# Side-chain substitutions in a minibinder against a DUF4426 domain-containing protein

The target is a DUF4426 domain-containing protein, and the sequence studied may represent a single domain of it.

Target sequence: MGRIGLLLLSMCLGANALAADQTGVQRQKTFGDTTVYYNAIPSTFLTPDIANTVGVMRSKQNAVLNITVNKAGNNIAANVQGSVKTGDEKATPLSFRQVGKNGEINYLAQFPVKGPQTFTFKVDVKAPGATSETIEFTQMVAPIE

Its binding site spans a face of β-strands, bearing Y37, N39, I41, V64, N66 and T68, together with adjoining loops and a helical flank bearing F45, I50 and V54. The starting design is a minibinder of 63 residues, with a short N-terminal loop and two helices.

Starting sequence: MPPPSSFQQFMMRLANLLDRILELVRRRAGGLSDEDLQEEFRRLTDLYADEIREAQREFRRSQ

Structure prediction before any mutation:
Amino acid sequence: MGRIGLLLLSMCLGANALAADQTGVQRQKTFGDTTVYYNAIPSTFLTPDIANTVGVMRSKQNAVLNITVNKAGNNIAANVQGSVKTGDEKATPLSFRQVGKNGEINYLAQFPVKGPQTFTFKVDVKAPGATSETIEFTQMVAPIE
Amino acid sequence: MPPPSSFQQFMMRLANLLDRILELVRRRAGGLSDEDLQEEFRRLTDLYADEIREAQREFRRSQ
């Protein structure tokens, strides 16, 4: 990498950090009194200790999606199912596993990542006593060491 | 308005860092070696280390 690339990186970091701090991306969708939160990361962003605690395999080719459901102000259990795809490829089912308890319930699904890609997720959420809701969202994820 | 789980908050901060890393790589435009990419990732991770550590402590505290 040349000197020009390093200088631009420093400038972008400063500006982006300030902008992200003020306008940060909120990955959530609300249906009535229910809000679904979603974030994905490469599994290597987790320390070995935390990855072990949440049952995620750390690998350059492994990423994790977390879904949480809030209904009427409470983090709740729900039926969570979904799929992931890149580009025009066929969607692959996600296997969600419940992790956590007592207001800390998370639904984690691992999925493969080969290179920088924009993933399209389609997730169905059914809270107890409610209709099923579908969200579709994208996130760029890459293998990170 | 209640927050998501502490783990989801931690993942949100990591996902924000990821967005910043990928944005910077995209803005450098081509020619990157894998080694250069990993070096820049390390620098960004160091830049956000305190925020990520704080979120990690909050998650552990919720256990």

All structures and binding effects described here are computed, not measured. Each trial makes substitutions in the baseline, the best binder so far, and they are carried forward only if they improve on it.

## 1. F7Y

In the binder's first helix, F7 lies against target L46, V54, N106 and L108. The complex bearing F7Y is predicted to be far looser than the baseline complex. The binder shifts, and tyrosine keeps target V54 and N106 but loses both leucines. Its hydroxyl is probably costly to bury in this largely nonpolar patch.

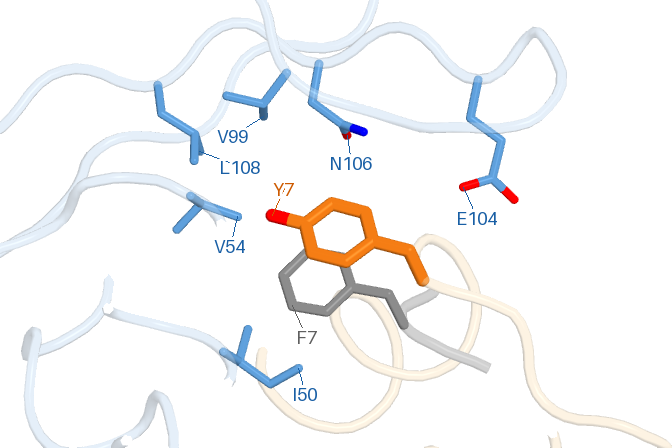
F7Y, with the old binder overlaid on the new pose, the old side chain gray, the new one orange, and target residues including V54, N106 and L108 blue. Only one of the repeated predictions is pictured each time, with dashes for its possible hydrogen bonds; the discussion ignores those that don't recur across predictions.

## 2. S5L and F41W

Binder loop residue S5 touches target E104 and hydrogen-bonds to N106, while F41, in the second helix, meets target F45 and I144. With S5L and F41W under evaluation, predicted binding is about as tight as the baseline's. Leucine finds no lasting partner, and tryptophan touches target A142 and bonds to the P143 backbone. New backbone hydrogen bonds in the shifted pose may offset the losses.

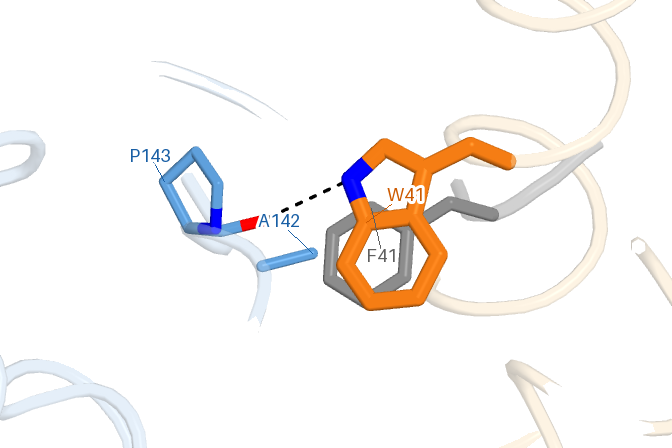
F41W beside target A142 and P143, with the old binder overlaid on the new pose.

## 3. R43G

R43, in the binder's second helix, has no persistent contact with the target. There is reason to expect that R43G leaves binding about the same. Glycine makes no contact either, although the pose moves. The arginine side chain appears to contribute little to the interface.

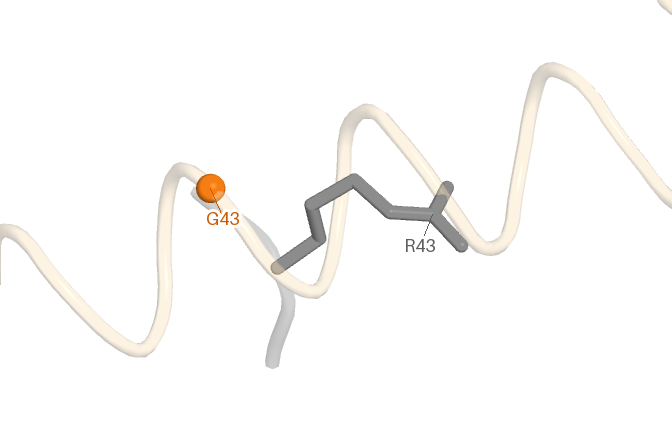
R43G, with the old binder overlaid on the new pose and no target residue near enough to draw.

## 4. A15P and L44I

A15, in the binder's first helix, rests on target N39, and L44, in the second, grazes target L13. With A15P and L44I, the complex is predicted to be much looser than the baseline's. No reliable pose emerges. Proline lacks the amide hydrogen that a helix needs and is a plausible cause, but the two effects cannot be separated.

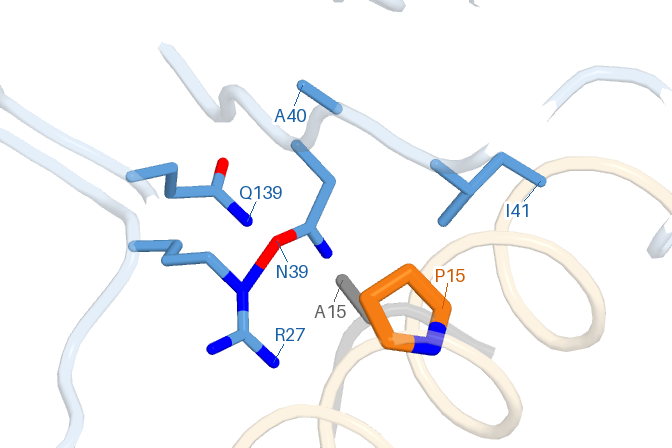
A15P, shown with target R27, N39, A40, I41 and Q139.

## 5. S6K and Q8Y

Early in the first helix, binder S6 hydrogen-bonds to target E104. Binder Q8 lies against target Y37, N66 and T68, bonding to N39, T68 and the backbones of Y37 and N66. The pair evaluated is S6K and Q8Y, and the resulting binder is predicted to hold about as tightly as the baseline. Lysine keeps only the backbone bond to target E104. In a shifted pose, tyrosine lies along target Y37, Y38 and N39 and bonds to the R27 backbone, perhaps compensating for glutamine's lost network.

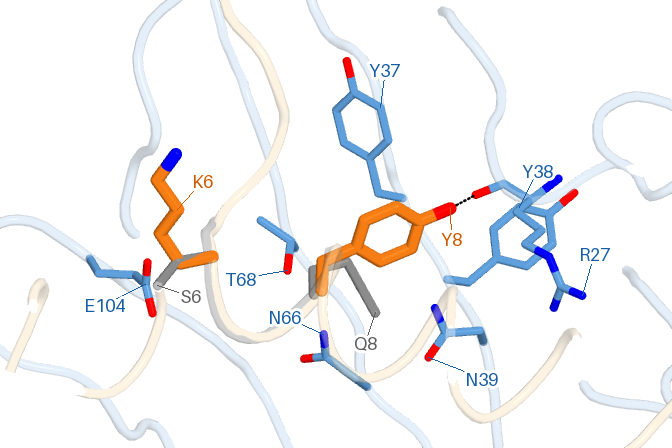
Q8Y and S6K with target residues including R27, Y37, N39 and E104.

## 6. M11F

M11, in the binder's first helix, sits among target N39, A40, I41, V64 and N66. There is reason to expect that M11F strengthens binding, and it joins the baseline. Phenylalanine keeps all these partners except A40, and the pose adjusts so that binder T45 reaches target I144. A broad, rigid ring probably covers this part of the strand face better than flexible methionine.

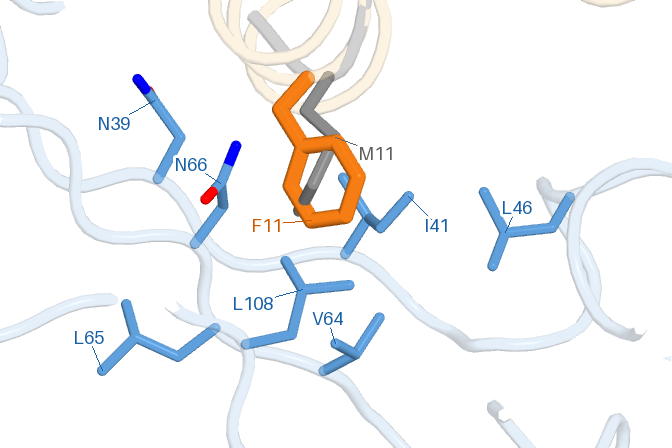
M11F among target residues including N39, I41, V64 and N66.

## 7. L14E

One helical turn along, binder L14 contacts target I41 and F45. The complex bearing L14E is computed to be far looser than with the baseline. Glutamate retains both neighbours, so the likely penalty is chemical: a carboxylate gives up water to sit against hydrophobic groups that cannot balance its charge.

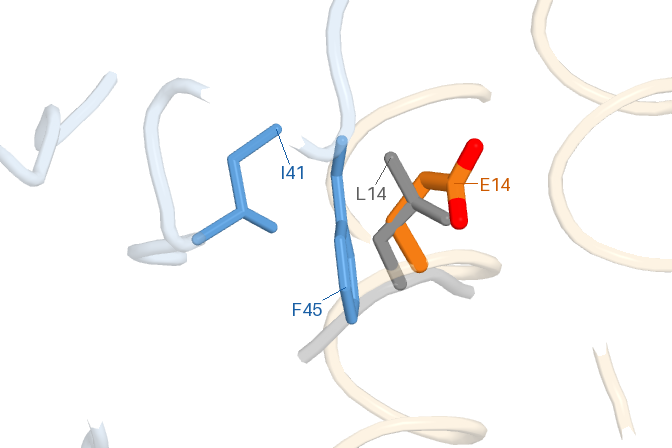
L14E beside target I41 and F45.

## 8. S5K and T45M

Binder S5 engages target E104 and N106, and T45, in the second helix, touches target I144. Evaluated together, S5K and T45M give a much looser predicted binder than the baseline. Methionine adds target F45, but lysine has no stable partner, and the binder's N-terminal loop loses target Y37 and G73. That release may contribute, although similar losses are tolerated in trial 2, so the contacts do not fully explain the result.

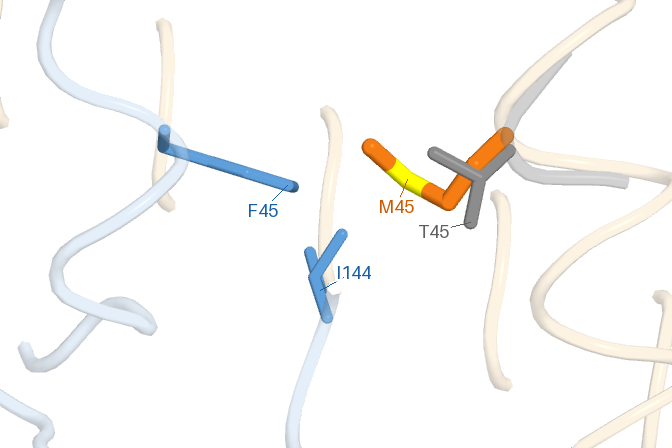
T45M beside target F45 and I144.

## 9. L14H and A15F

Binder L14 meets target I41 and F45, and its neighbour A15 meets target N39. There is reason to expect that L14H with A15F greatly weakens binding. The binder cannot be placed with confidence. Histidine may be too polar for its surroundings, phenylalanine too large for the space alanine occupies, or both.

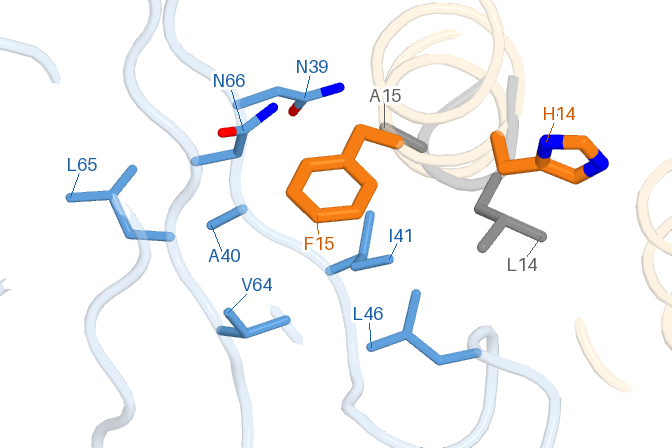
A15F and L14H with target residues including N39, A40 and I41.

## 10. M12I

M12, in the binder's first helix, only brushes target N39. The complex bearing M12I is predicted to be about as tight as the baseline's. Isoleucine makes the same marginal contact, suggesting that this position lies at the edge of the interface.

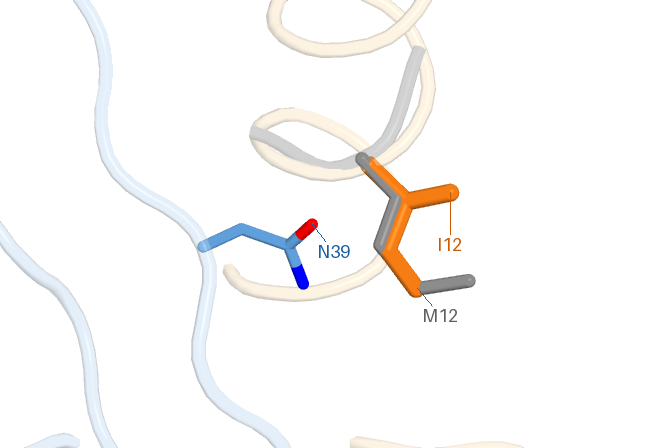
M12I near target N39, with the old binder overlaid on the new pose.

## 11. N16Q

N16, also in the first helix, lies against target G24. The substitution evaluated is N16Q, and the modelled binding is far looser than the baseline's. Glutamine holds no steady contact, and the pose shifts, breaking contacts of the binder's N-terminal loop. Since the amide is retained, the extra side-chain length may be what fits poorly.

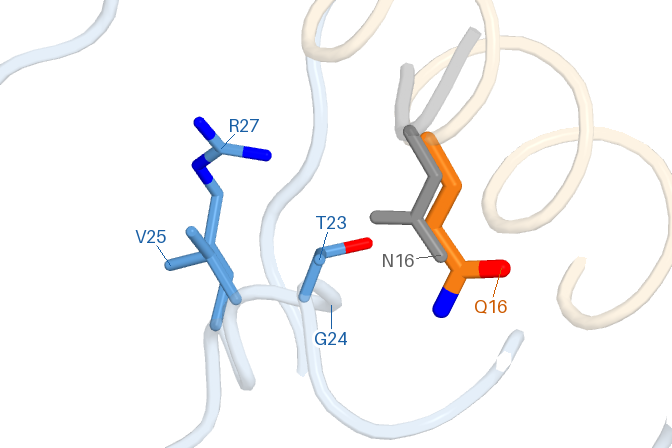
N16Q with target T23, G24, V25 and R27.

## 12. Q8F

Binder Q8 hydrogen-bonds across the strands to target Y37, N39, N66 and T68. Q8F is expected to make binding much weaker. Phenylalanine touches target Y37 and T68, and a backbone bond to E104 appears, but the original network is gone. The ring has no polar group with which to replace it, as tyrosine may partly do in trial 5.

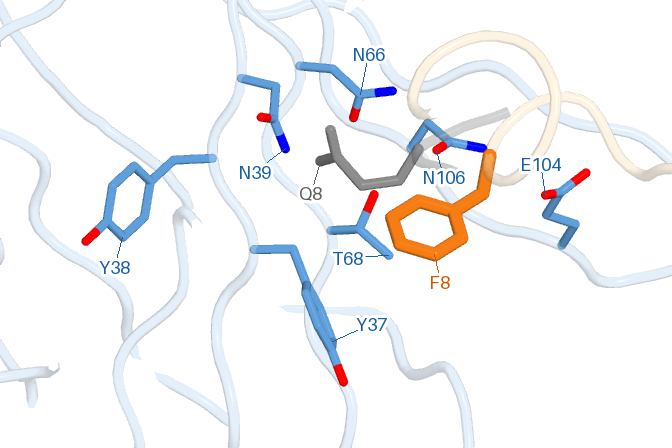
Q8F with target residues including Y37, N39, N66, T68 and E104.

## 13. F11L

Binder F11 covers target N39, I41, V64 and N66. With F11L, the predicted complex is far looser than the baseline's. Leucine reaches only target I41 and N66, and the binder's second helix loses contacts as the pose moves. Hydrophobicity alone seems insufficient, since methionine and phenylalanine both extend to target N39 and V64, which the shorter leucine misses.

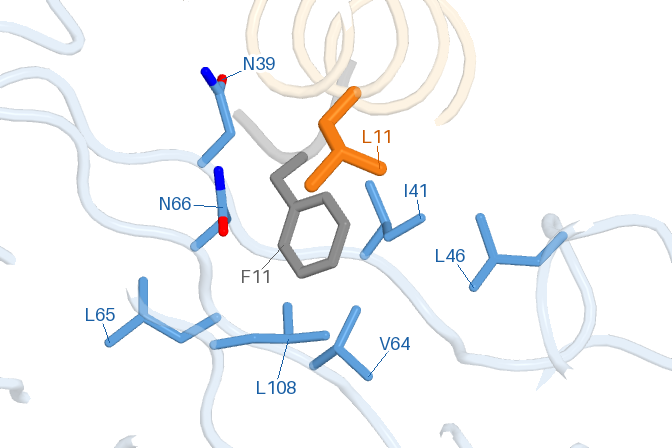
F11L among target residues including N39, I41, V64 and N66.

## 14. N16H

Binder N16 has target G24 as its partner. Here N16H is evaluated, and it yields a looser predicted binder than the baseline. Like glutamine, histidine loses this contact and shifts the pose, with the bond from binder S5 to target N106 again broken. Both results suggest that the more compact asparagine suits this position.

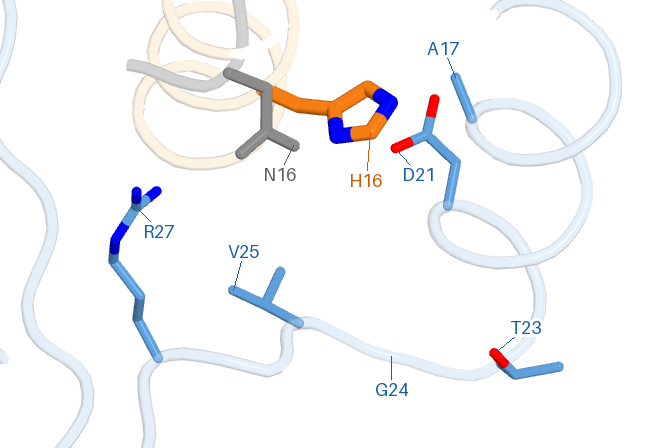
N16H with target residues including T23, G24, V25 and R27.

## 15. Q8Y and F10W

Binder Q8 bonds to the target's strands, while F10, on the same helix, lies against target L46 and I50. There is reason to expect that Q8Y with F10W makes binding far weaker. Tryptophan keeps both partners. Tyrosine touches target Y37 and T68 but lacks the bond to R27 seen in trial 5, before M11F. Uncompensated hydrogen bonds are a likely cause, though tryptophan's bulk may also matter.

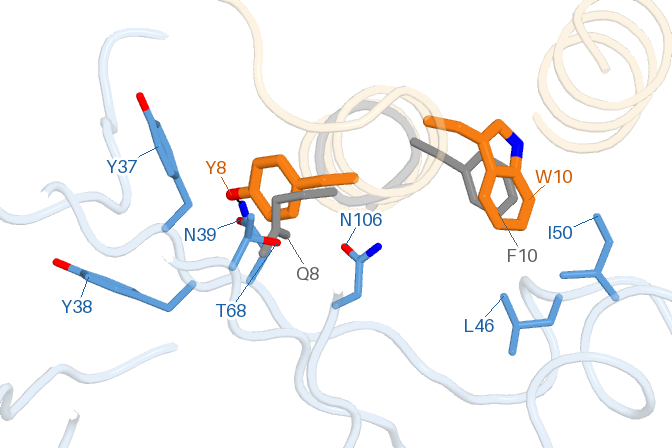
Q8Y and F10W with target residues including Y37, L46, I50 and T68.

## 16. F59Q

Near the end of the second helix, binder F59 rests on target I50. The complex bearing F59Q is predicted to be looser than with the baseline. Glutamine still touches that isoleucine, but a polar amide is probably a poorer match for it. The distant binder Q8 also loses hydrogen bonds, for no evident reason.

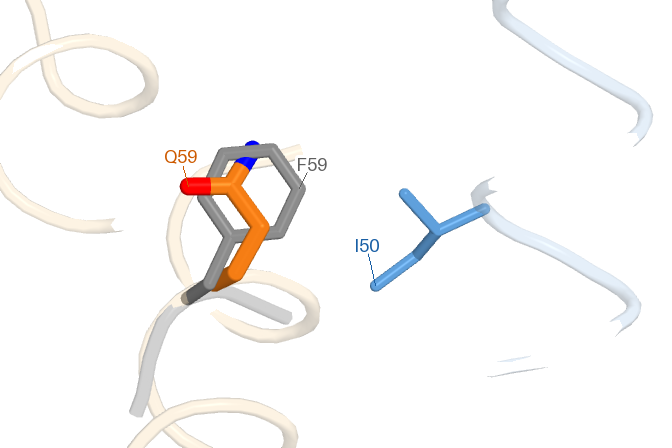
F59Q beside target I50.

## 17. F10L

Binder F10 spans target L46 and I50. When F10L is evaluated, the computed binding is looser than the baseline's. Leucine merely grazes target L46 and no longer reaches I50, and binder Q8 again loses hydrogen bonds. The smaller side chain seems too short to bridge this hydrophobic flank.

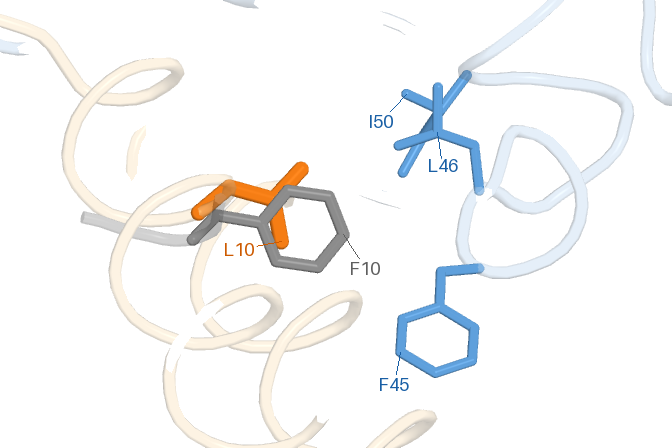
F10L with target F45, L46 and I50.

## 18. L18G and R20E

In the binder's first helix, L18 contacts target P42 and V141, whereas R20 has no regular partner. L18G with R20E is expected to weaken binding. Glycine only skims target F45, and glutamate picks up target T23. Losing leucine's nonpolar surface and helix-forming tendency could account for the decline, though neither substitution is tested alone.

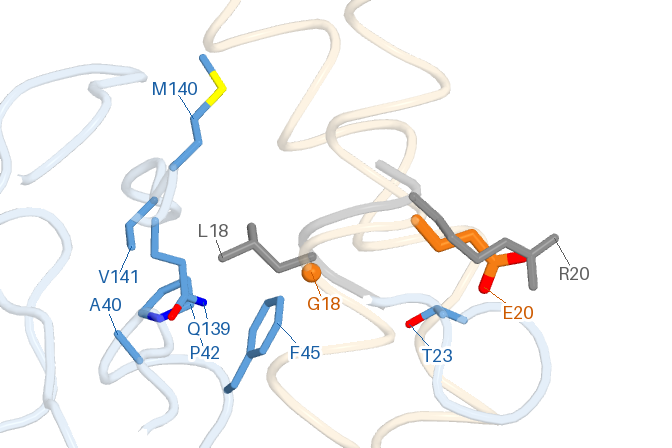
L18G and R20E with target residues including T23, P42, F45 and V141.

## 19. S5T and Q38D

Binder S5 touches target E104 and bonds to N106, while Q38, in the second helix, has no steady contact in the baseline. The complex bearing S5T and Q38D is predicted to be tighter, and both are carried forward. Threonine preserves serine's interactions and adds target T68, and binder P3 and P4 make further contacts nearby. Aspartate forms a salt bridge with target K60. A better-seated loop, the new charge pair, or both may supply the gain.

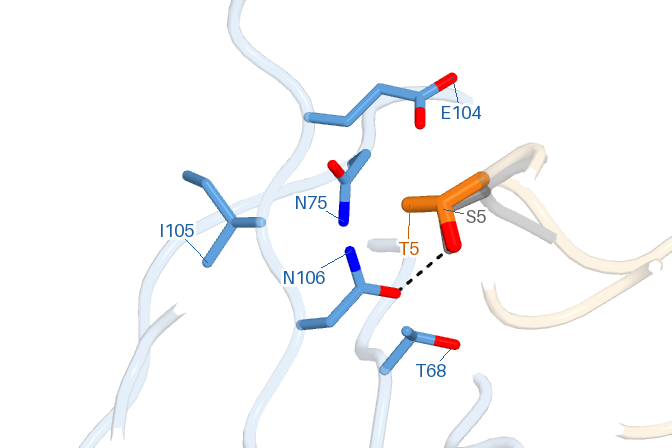
S5T with target T68, N75, E104, I105 and N106.

## The resulting design

The best design overall carries S5T, M11F and Q38D. It is predicted to bind far better than the starting design, and its interface is modelled with confidence.

Final sequence: MPPPTSFQQFFMRLANLLDRILELVRRRAGGLSDEDLDEEFRRLTDLYADEIREAQREFRRSQ

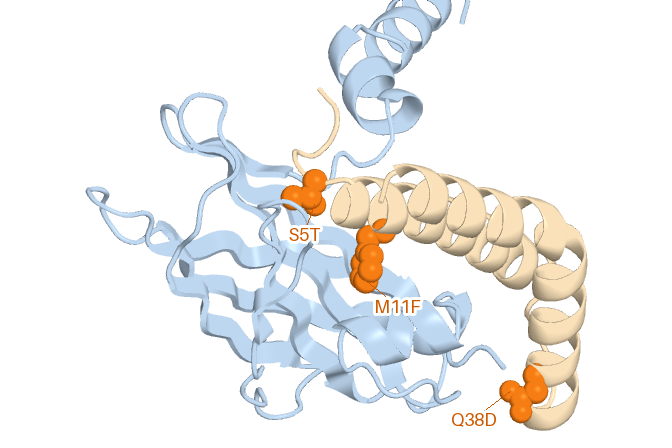
The final complex, with the target pale blue, the binder pale orange and the side chains that differ from the start as orange spheres.

## What the target wants from a binder

The predictions favor a first helix with a closely fitted hydrophobic face. Binder position 11 does best with phenylalanine, ahead of methionine and well ahead of leucine. Phenylalanine is also preferred to tyrosine at 7 and to leucine at 10. Leucine suits position 14, against target I41 and F45, and probably position 18. On the second helix, binder F59 provides a nonpolar partner for target I50.

Around this core, the predictions favor polar groups of the right size: glutamine at binder position 8 to bond across the strands, and asparagine at 16 beside target G24. Threonine at 5 and aspartate at 38, facing target N106 and K60 respectively, are supported only as a pair. Binder positions 12 and 43 tolerate the changes tried.

The features to avoid are polarity or charge in the hydrophobic contacts, shortened core side chains, larger residues at 16, and a ring at 8 that leaves its hydrogen bonds unreplaced. Proline or bulk at 15 also appears unfavorable, though that evidence comes only from paired substitutions.